The chemical problem here is a mixed surface. The target, a glyoxalase/fosfomycin resistance/dioxygenase domain-containing protein, offers the binder a helix edge where greasy and aromatic side chains sit among charged ones, with more charges on the loops nearby. A binder must cover the greasy parts without leaving charges unpaired. The binder is a nanobody, which reaches the target mainly through three loops, CDR1, CDR2 and CDR3.

Every structure and every outcome below was computed; nothing was measured at the bench. Residues are numbered straight along each chain shown, not by an antibody scheme.

Target sequence: MSKPETVDEKQAAPMAPFHLAVPVHSMKEAKHFYGTILALQEGHGTTQYQIYNMWGHQLVIHDAGPTYRCLDLPVAHDEIPMPHFGVCLSVPEFQWLAKHLTTQRVTFHIKPHVRYEGTHGEQWKMFLKDPSGNNLEFKALRDATKLLAKYDV

Starting nanobody, the first template: QVQLQESGGGLVQPGGSLRLSCAASGSISDSNVMGWYRQAPGKQREQVATIVDEDLISYADSVKGRFTISRDNAKNTVYLQMNSLKPEDTAVYYCNALPGPSGGKPVESWGQGTQVTVSS

Predicted complex (target, then binder):
């Protein structure tokens, strides 16, 4: 008796991983932040850089020397730091990460919250800084299939 | 391994209330995300509510204001209080636990389900 085949879901090609390299002022402090606080799996590394698995994407931290600090450039309002990077998570993944970071006593730049509640654009968001001031945003859309959807706001 | 057992389903009239319970056994922590999902005949399973703690709760739009998820970590139990029930809420309700990530592959635990029927 043959198993029914699940068309398309199991035959879809994996999405190509995104790659990002960011500078850090201290490899020791950055490895603690990315490897321990964010609990990311480490890949290959040297004294000059370290690769991390960031929800299937490749993040690389590079030693930029002890004077490097990220400069913030606010966009439409003072609360959203630029530049920033991060991952669009599922709602349960976001909920887990927010709890995990709270347990690690992370200071959020912007605490976990819901924006645009009750609309098609409803999403969870949080912002934090690494030890060099690089900005991370984690977000979750109610419906992950709407990553590129257009909304009336 | 986490095992989940739902209870509290049944037949109720429109406008009525039910309280579902999901007891968890095995290795579960405060950081697990617990949830309720439902599946009506011929439809895909959909999220109803998910919780990790009191400040981190998500509801489907169709149940906001009518359903309340809560969690008792001392009893390893998650609850779904369902008020103002509608015929559209008729489904099998499943409890779910998502352990913390383990390098990209989520390993979820599911209960057997409990039937909720809203009918006059």
């Amino acid at each position: 008796m043959s198993k029914p085949e699940t068309v398309d879901e199991k035959q879809a090609a994996p999405m190509a991983p995104f790659h990002l390299a960011v500078p850090v002022h201290s490899m020791k402090e950055a490895k603690h932040f990315y490897g321990t606080i964010l609990a990311l799996q480490e890949g290959h590394g040297t004294t000059q850089y370290q690769i991390y698995n960031m929800w299937g994407h490749q993040l690389v931290i590079h030693d930029a020397g002890p004077t490097y600090r990220c400069l913030d450039l606010p966009v439409a309002h003072d609360e959203i730091p630029m530049p920033h990077f991060g991952v669009c998570l599922s709602v349960p993944e976001f909920q887990w990460l927010a709890k995990h970071l709270t347990t690690q006593r992370v200071t959020f730049h912007i605490k976990p919250h819901v924006r645009y509640e009750g609309t098609h654009g409803e999403q969870w968001k949080m912002f934090l800084k690494d030890p060099s001031g690089n900005n991370l945003e984690f977000k979750a859309l109610r419906d992950a299939t709407k990553l590129l959807a257009k909304y009336d706001v | 391994q986490v095992q989940l057992q739902e209870s509290g389903g049944g037949l109720v009239q429109p406008g009525g209330s039910l309280r579902l319970s999901c007891a968890a056994s095995g290795s579960i922590s405060d950081s697990n995300v617990m949830g309720w999902y439902r599946q009506a005949p011929g439809k895909q399973r959909e999220q109803v509510a998910t919780i990790v703690d009191e400040d981190l709760i998500s509801y489907a739009d169709s149940v906001k204001g009518r359903f309340t998820i809560s969690r008792d970590n001392a009893k390893n139990t998650v609850y779904l209080q369902m008020n103002s029930l509608k015929p559209e809420d008729t489904a099998v309700y499943y409890c779910n636990a998502l352990p913390g990530p383990s390098g990209g592959k989520p390993v979820e635990s599911w209960g057997q389900g409990t039937q909720v029927t809203v009918s006059s």

In the starting model, CDR2 did much of the work. Thr50 hydrogen-bonded to target Gln95 through both backbone and side chain, Val52 packed against target Gln95 and Lys99, and Asp53 formed a salt bridge with target Lys99. Leu56 packed on target Ala98 and Lys99, and its backbone bonded to Gln95. Val33 in CDR1 and Leu98 and Pro101 in CDR3 covered target Pro92 and Trp96. At the rim, framework residues Asp61 and Lys64 paired with target Arg142 and Glu122.

## Round 1: Leu56 to Ile, Ser58 to Ala

Binding to the target under Leu56 to Ile plus Ser58 to Ala was predicted to be badly impaired, so the template stayed as it was. Both residues sit in CDR2. Leu56 had packed on target Ala98 and Lys99, while Ser58 made only glancing contacts. The variant's pose was too uncertain to read new contacts from. Isoleucine is as greasy as leucine but branches closer to the backbone, which may have suited this spot poorly.

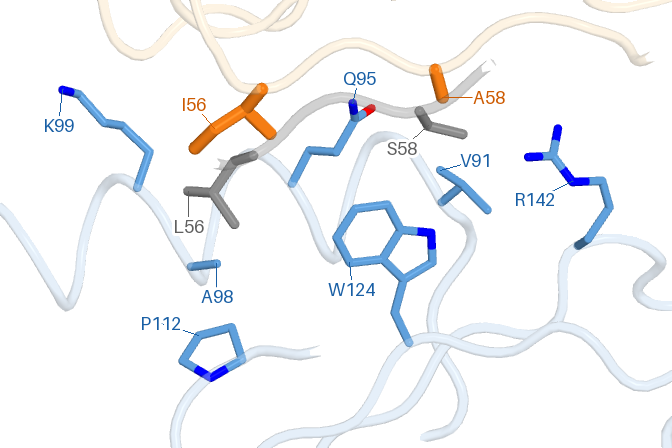
Leu56 to Ile and Ser58 to Ala, old side chains gray, new ones orange and target residues, including Gln95, Ala98 and Lys99, blue. Each close-up shows one of several predicted models, with close polar atoms joined by dashes; the text goes by what most predictions agree on, which may be fewer bonds.

## Round 2: Thr50 to His, Val52 to His

When you put Thr50 to His and Val52 to His into the binder, predicted affinity for the target fell sharply; the template was kept. In CDR2, Thr50 had hydrogen-bonded to target Gln95 and Val52 had packed on Gln95 and Lys99. No reliable pose replaced those contacts. Two larger, polar rings probably fitted poorly where a small side chain and a greasy one had been.

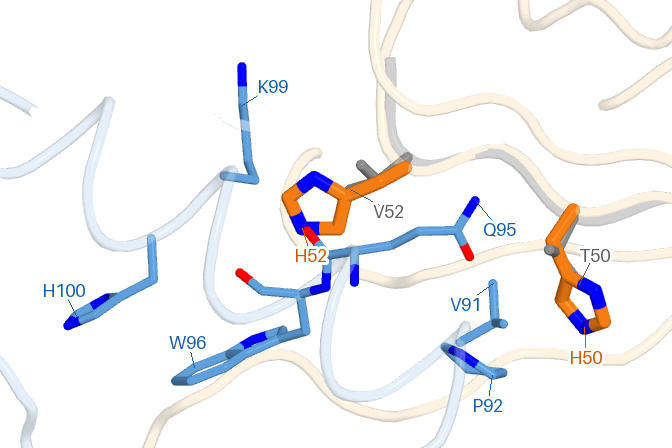
Thr50 to His and Val52 to His, laid onto the earlier design's pose, near target Gln95, Trp96 and Lys99.

## Round 3: Asp53 to Asn, Ile57 to Thr

Put simply, Asp53 to Asn with Ile57 to Thr made this binder stick to the target much less tightly, by prediction. The template was unchanged. Asp53, in CDR2, had held target Lys99 in a salt bridge; Ile57 had only brushed target Gln95 and Trp124. The new pose was unreliable, but asparagine carries no charge and cannot form that salt bridge, a likely part of the loss.

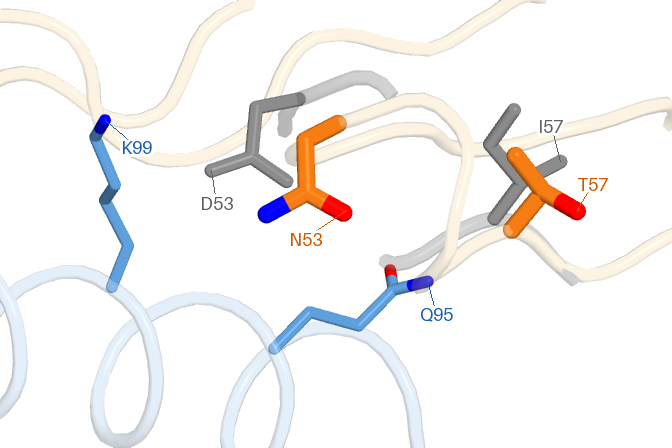
Asp53 to Asn and Ile57 to Thr, with target Gln95 and Lys99.

## Round 4: Val52 to Ile, Leu56 to Ile

Here Val52 to Ile and Leu56 to Ile lowered predicted binding by a wide margin, and the template stood. These CDR2 residues had both packed on target Lys99, Val52 also touching Gln95 and Leu56 also touching Ala98. Again the model gave no trustworthy contacts for the variant. Both swaps kept the greasy character, so size or shape is the likelier problem, though the pair cannot be separated.

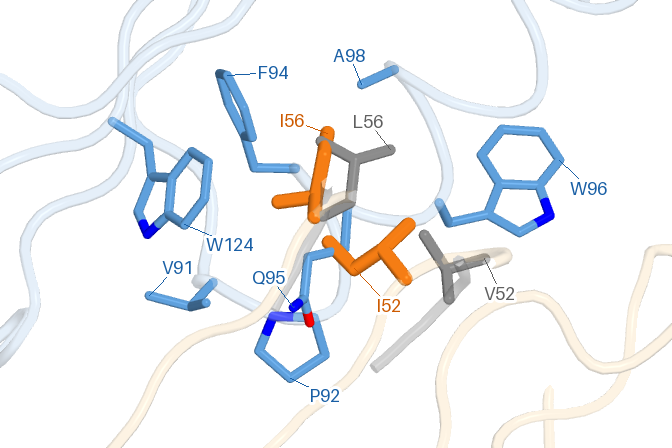
Val52 to Ile and Leu56 to Ile, laid onto the earlier design's pose, near target Gln95, Ala98 and Trp124.

## Round 5: Leu56 to Met, Pro101 to Leu

Per the run, Leu56 to Met with Pro101 to Leu appeared to boost binding, and the pair became the new template. Met56 kept the backbone bond to target Gln95 and packed on Gln95, Ala98 and Trp124, giving up Lys99. In CDR3, Leu101 touched target Trp55 and Trp96 only lightly, where Pro101 had packed on Trp96. Methionine's long, flexible side chain may have helped it reach Trp124, but the two swaps were not tested apart.

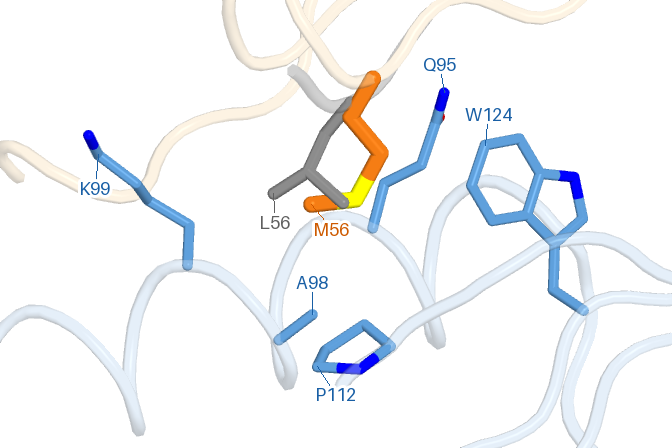
Leu56 to Met beside target Gln95, Ala98 and Trp124.

## Round 6: Ser31 to Ile, Met56 to Leu, Ser102 to Arg

Here's the takeaway for Ser31 to Ile, Met56 to Leu and Ser102 to Arg together: predicted binding held steady, and the template was not replaced. In CDR1, Ile31 still packed on target Trp96, Lys99 and His100 but lost a backbone bond to Trp96. Leu56 kept its backbone bond to Gln95 and packed on Lys99 and Trp124. Residue 102, in CDR3, had no steady target contact either way. Leucine and methionine are both greasy, which may be why position 56 accepted either here.

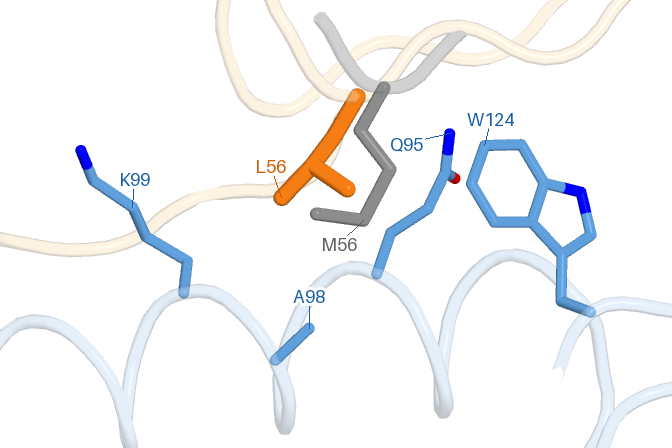
Met56 to Leu, with target Gln95, Ala98, Lys99 and Trp124.

## Round 7: Asn32 to Ser, Pro99 to Leu

Binding to the target under Asn32 to Ser and Pro99 to Leu was predicted to be improved, and both swaps entered the template. The contacts do not show why. Residue 32, in CDR1, grazed target Trp96 before and after. In CDR3, Pro99 had made a backbone bond to Trp96, while Leu99 only grazed it, and Pro106 stopped packing on target Glu93.

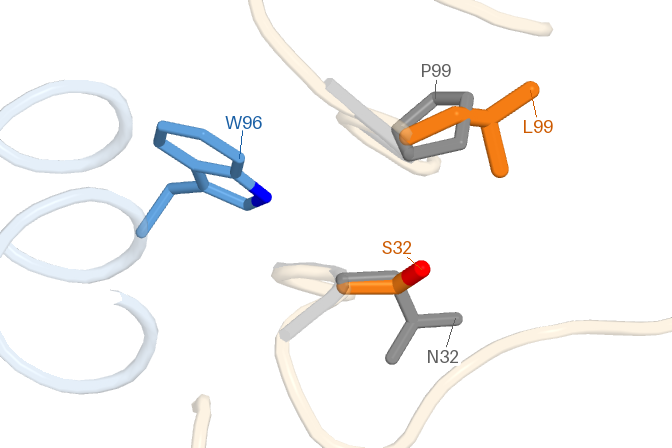
Asn32 to Ser and Pro99 to Leu, facing target Trp96.

## Round 8: Ser31 to Arg, Leu99 to Phe

When you put Ser31 to Arg and Leu99 to Phe into the binder, predicted affinity for the target held, and the template stayed. Arg31 packed on target Lys99 and Thr103, and Phe99 regained a backbone bond to target Trp96. Elsewhere, Lys64 gained a salt bridge with target Glu117, while Met56 no longer packed on Lys99. Placing arginine beside lysine brings like charges together, which may have offset the gains.

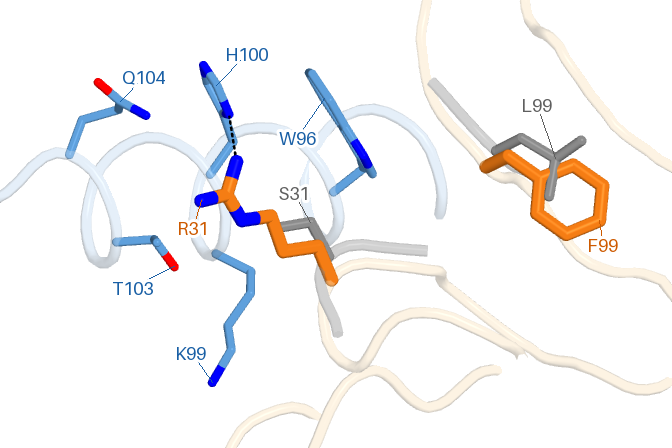
Ser31 to Arg and Leu99 to Phe, near target Trp96, Lys99 and Thr103.

## Round 9: Ser31 to Asp, Thr50 to Ile

Put simply, Ser31 to Asp with Thr50 to Ile made this binder stick to the target less tightly, according to the model, so the template was retained. Asp31 gained packing on target Lys99 and a hydrogen bond to Thr103. Ile50 packed on target Val91, Pro92 and Gln95 but made no hydrogen bond to Gln95, and Met56 lost its own backbone bond there. Isoleucine's side chain cannot hydrogen-bond, which probably counted against it.

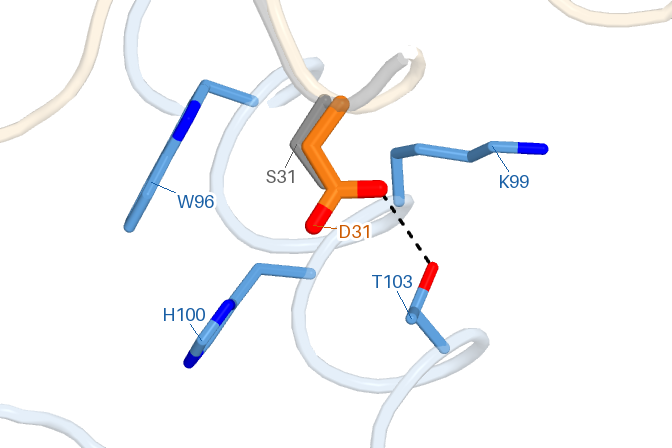
Ser31 to Asp, with target Trp96, Lys99, His100 and Thr103.

## Round 10: Met56 to Phe, Pro106 to Leu

Here Met56 to Phe and Pro106 to Leu lowered predicted binding; the template was unchanged. Yet the contacts looked richer. Phe56 kept the backbone bond to target Gln95 and packed on Phe94, Gln95, Ala98 and Trp124, while Leu106, in CDR3, packed on target Glu93. The contacts do not explain the loss; phenylalanine's rigid bulk is one possible cost.

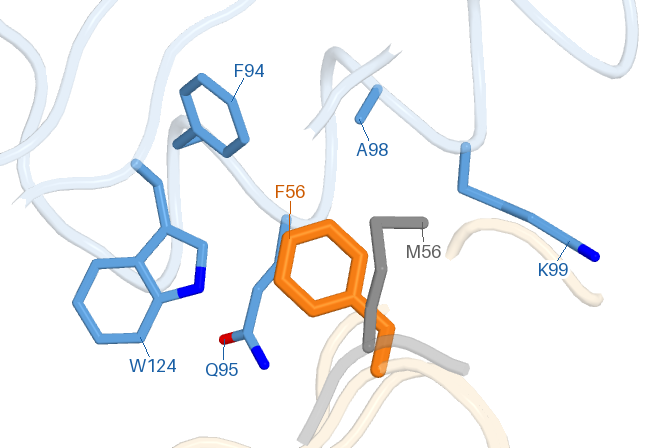
Met56 to Phe, near target Phe94, Gln95, Ala98 and Trp124.

## Round 11: Val52 to Trp, Gly104 to Ile

Per the run, Val52 to Trp with Gly104 to Ile appeared to compromise binding severely, and the template was kept. Val52 had packed on target Gln95 and Lys99; Gly104, in CDR3, had lightly touched target Trp55 and Glu93. The variant's pose could not be trusted. Tryptophan is far larger than valine, so crowding is a reasonable suspicion, but Gly104 to Ile may share the blame.

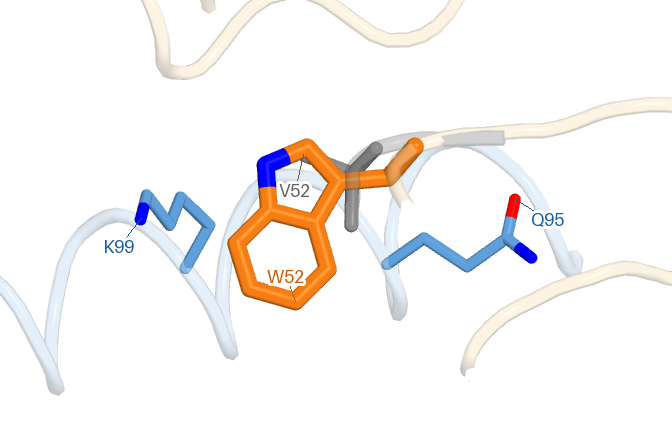
Val52 to Trp, with target Gln95 and Lys99.

## Round 12: Ser32 to Tyr, Leu101 to Ser, Pro106 to Ile

Here's the takeaway for Ser32 to Tyr, Leu101 to Ser and Pro106 to Ile: predicted binding improved, and all three joined the template. Tyr32 had no steady target contact, and Ile106 only grazed target Glu93, as Pro106 had. Ser101 hydrogen-bonded to Glu93 and still packed on Glu93 and Trp96, though Leu101's packing on Trp55 was gone. Ser102 now packed on Trp96, and Gly103 formed a backbone-to-backbone bond with Trp55. A small polar residue plausibly suits the charged Glu93, but no swap was isolated.

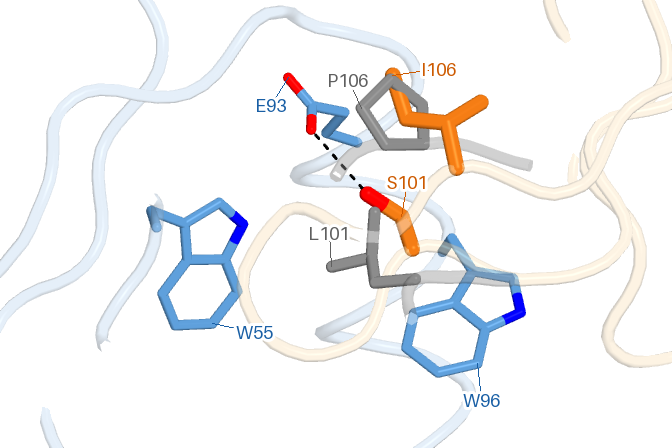
Leu101 to Ser and Pro106 to Ile, near target Trp55, Glu93 and Trp96.

## Round 13: Met56 to Leu, Gly103 to Ala

Binding to the target under Met56 to Leu and Gly103 to Ala was predicted to be impaired, so the template stood. Leu56 kept its backbone bond to target Gln95 and its packing on Trp124 but lost Ala98. Ala103 lost the backbone bond to target Trp55, although Ser101 gained bonds to that residue. The lost contacts may outweigh the gains; which swap cost more is unknown.

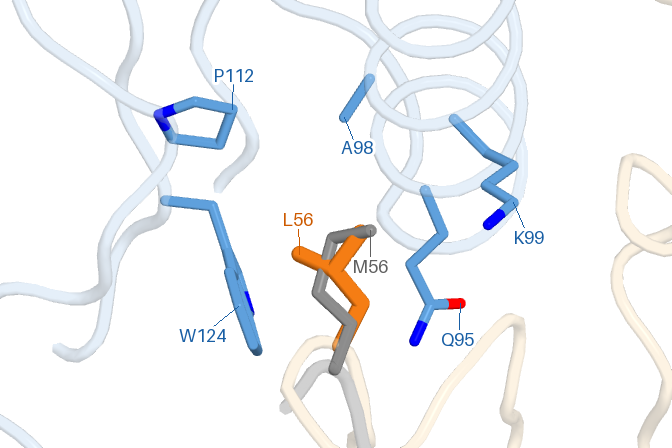
Met56 to Leu, with target Gln95, Ala98 and Trp124.

## Round 14: Met56 to Leu, Ser101 to Ile, Gly103 to Arg

When you put Met56 to Leu, Ser101 to Ile and Gly103 to Arg into the binder, predicted affinity for the target fell, and the template was retained. Leu56 matched Met56's contacts. Ile101 still packed on target Trp96 but lost the hydrogen bond to Glu93, which its greasy side chain cannot make; that may be part of the cost. Arg103 also lost the backbone bond to target Trp55.

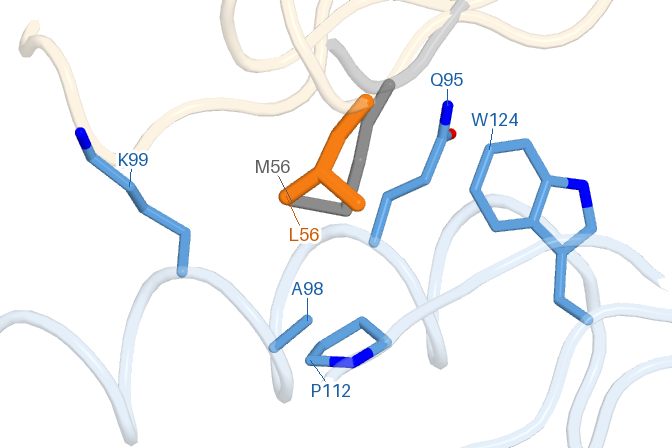
Met56 to Leu, near target Gln95, Ala98, Lys99 and Trp124.

## Round 15: Asp30 to Ser, Asp55 to Glu

Put simply, Asp30 to Ser with Asp55 to Glu made this binder stick to the target just as before, by prediction. The template was unchanged. In CDR1, residue 30 grazed target Lys99 either way; in CDR2, residue 55 did the same with target Trp124. Such light contacts probably left little to lose.

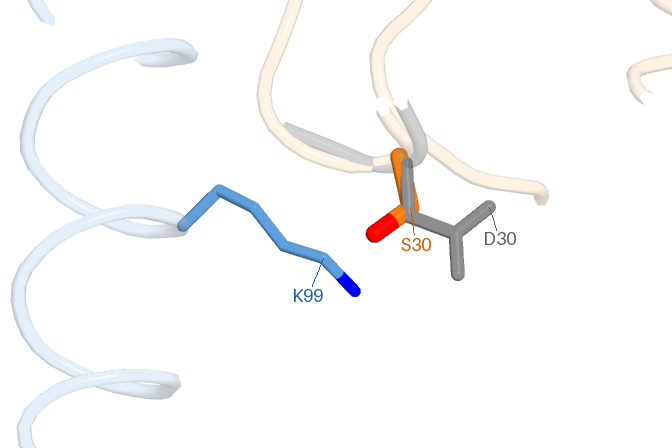
Asp30 to Ser, facing target Lys99.

## Round 16: Ile57 to Gly, Ser102 to Tyr

Here Ile57 to Gly and Ser102 to Tyr kept predicted binding steady, and the template stayed. Gly57 brushed target Gln95 and Trp124 as Ile57 had, and Tyr102 packed on target Ala39 and Trp96 as Ser102 had. Ser101 gained a hydrogen bond to Trp55 but lost its packing on Trp96. With the contacts at both swapped positions unchanged, a steady result is unsurprising.

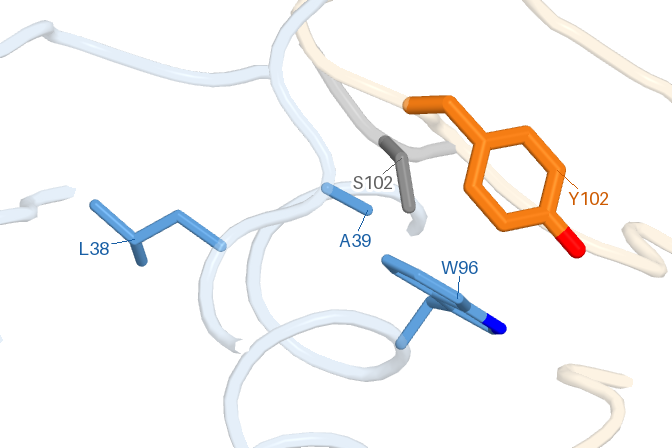
Ser102 to Tyr, with target Leu38, Ala39 and Trp96.

## Round 17: Leu98 to Arg, Gly103 to Arg

Per the run, Leu98 to Arg with Gly103 to Arg appeared to be neutral, so the template was not replaced. Arg98 traded packing on target Pro92 for a salt bridge with Glu93, a natural pairing of opposite charges. Arg103 lost the backbone bond to Trp55, but its side chain bonded to the backbone of target Gly35 and Ala39. Bonds from Tyr59 to Arg142 and from Ser101's side chain to Glu93 disappeared, so gains and losses may have cancelled.

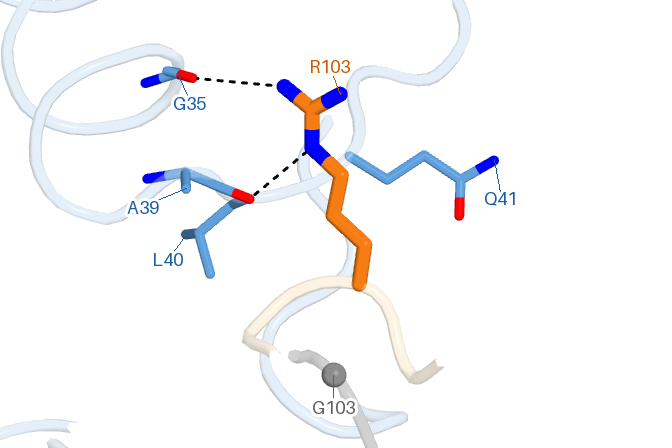
Gly103 to Arg, with the old binder laid onto the new pose, near target Gly35, Ala39, Leu40 and Gln41.

## The final design

The best design was the template set in round 12. It differs from the start by Asn32 to Tyr, Leu56 to Met, Pro99 to Leu, Pro101 to Ser and Pro106 to Ile, and its predicted binding was far better than the start's.

Final nanobody: QVQLQESGGGLVQPGGSLRLSCAASGSISDSYVMGWYRQAPGKQREQVATIVDEDMISYADSVKGRFTISRDNAKNTVYLQMNSLKPEDTAVYYCNALLGSSGGKIVESWGQGTQVTVSS

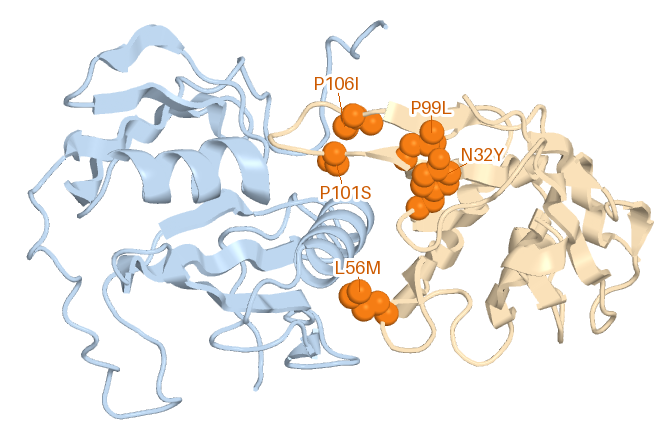
The whole final complex, target pale blue and binder pale orange, with side chains that differ from the start as orange spheres.

## What this target wants from a binder

The predictions favor a CDR2 that stays close to the original. They favor threonine at position 50, bonded to target Gln95: histidine and isoleucine both came with losses. At 52 they favor compact valine over histidine, isoleucine or tryptophan, and at 53 an acid to meet target Lys99. Each of these swaps had a partner, so the individual costs remain uncertain.

Position 56 favors a flexible, greasy side chain facing target Ala98 and Trp124. Methionine is in the best design, but leucine once did equally well, so methionine's own advantage is unproven. Isoleucine is best avoided, having appeared in two large losses, and phenylalanine looks doubtful.

In CDR3, serine at 101 suits target Glu93 and Trp96, and isoleucine there looks risky. Leucine at 98 covers target Pro92, though arginine, paired with Glu93, was tolerated alongside Arg103. Glycine at 103 is the safer choice: alanine and arginine each appeared in a losing set, yet arginine also appeared in a neutral one.

Positions 30, 55, 57 and 102 look more forgiving, with Ile57 to Thr the one doubtful case, since it came with the loss of Asp53. Overall, the predictions favor keeping the charge pairs and the Gln95 bonds, covering the greasy patches with side chains that fit, and avoiding bulk at position 52. A longer contact list alone did not guarantee a better prediction.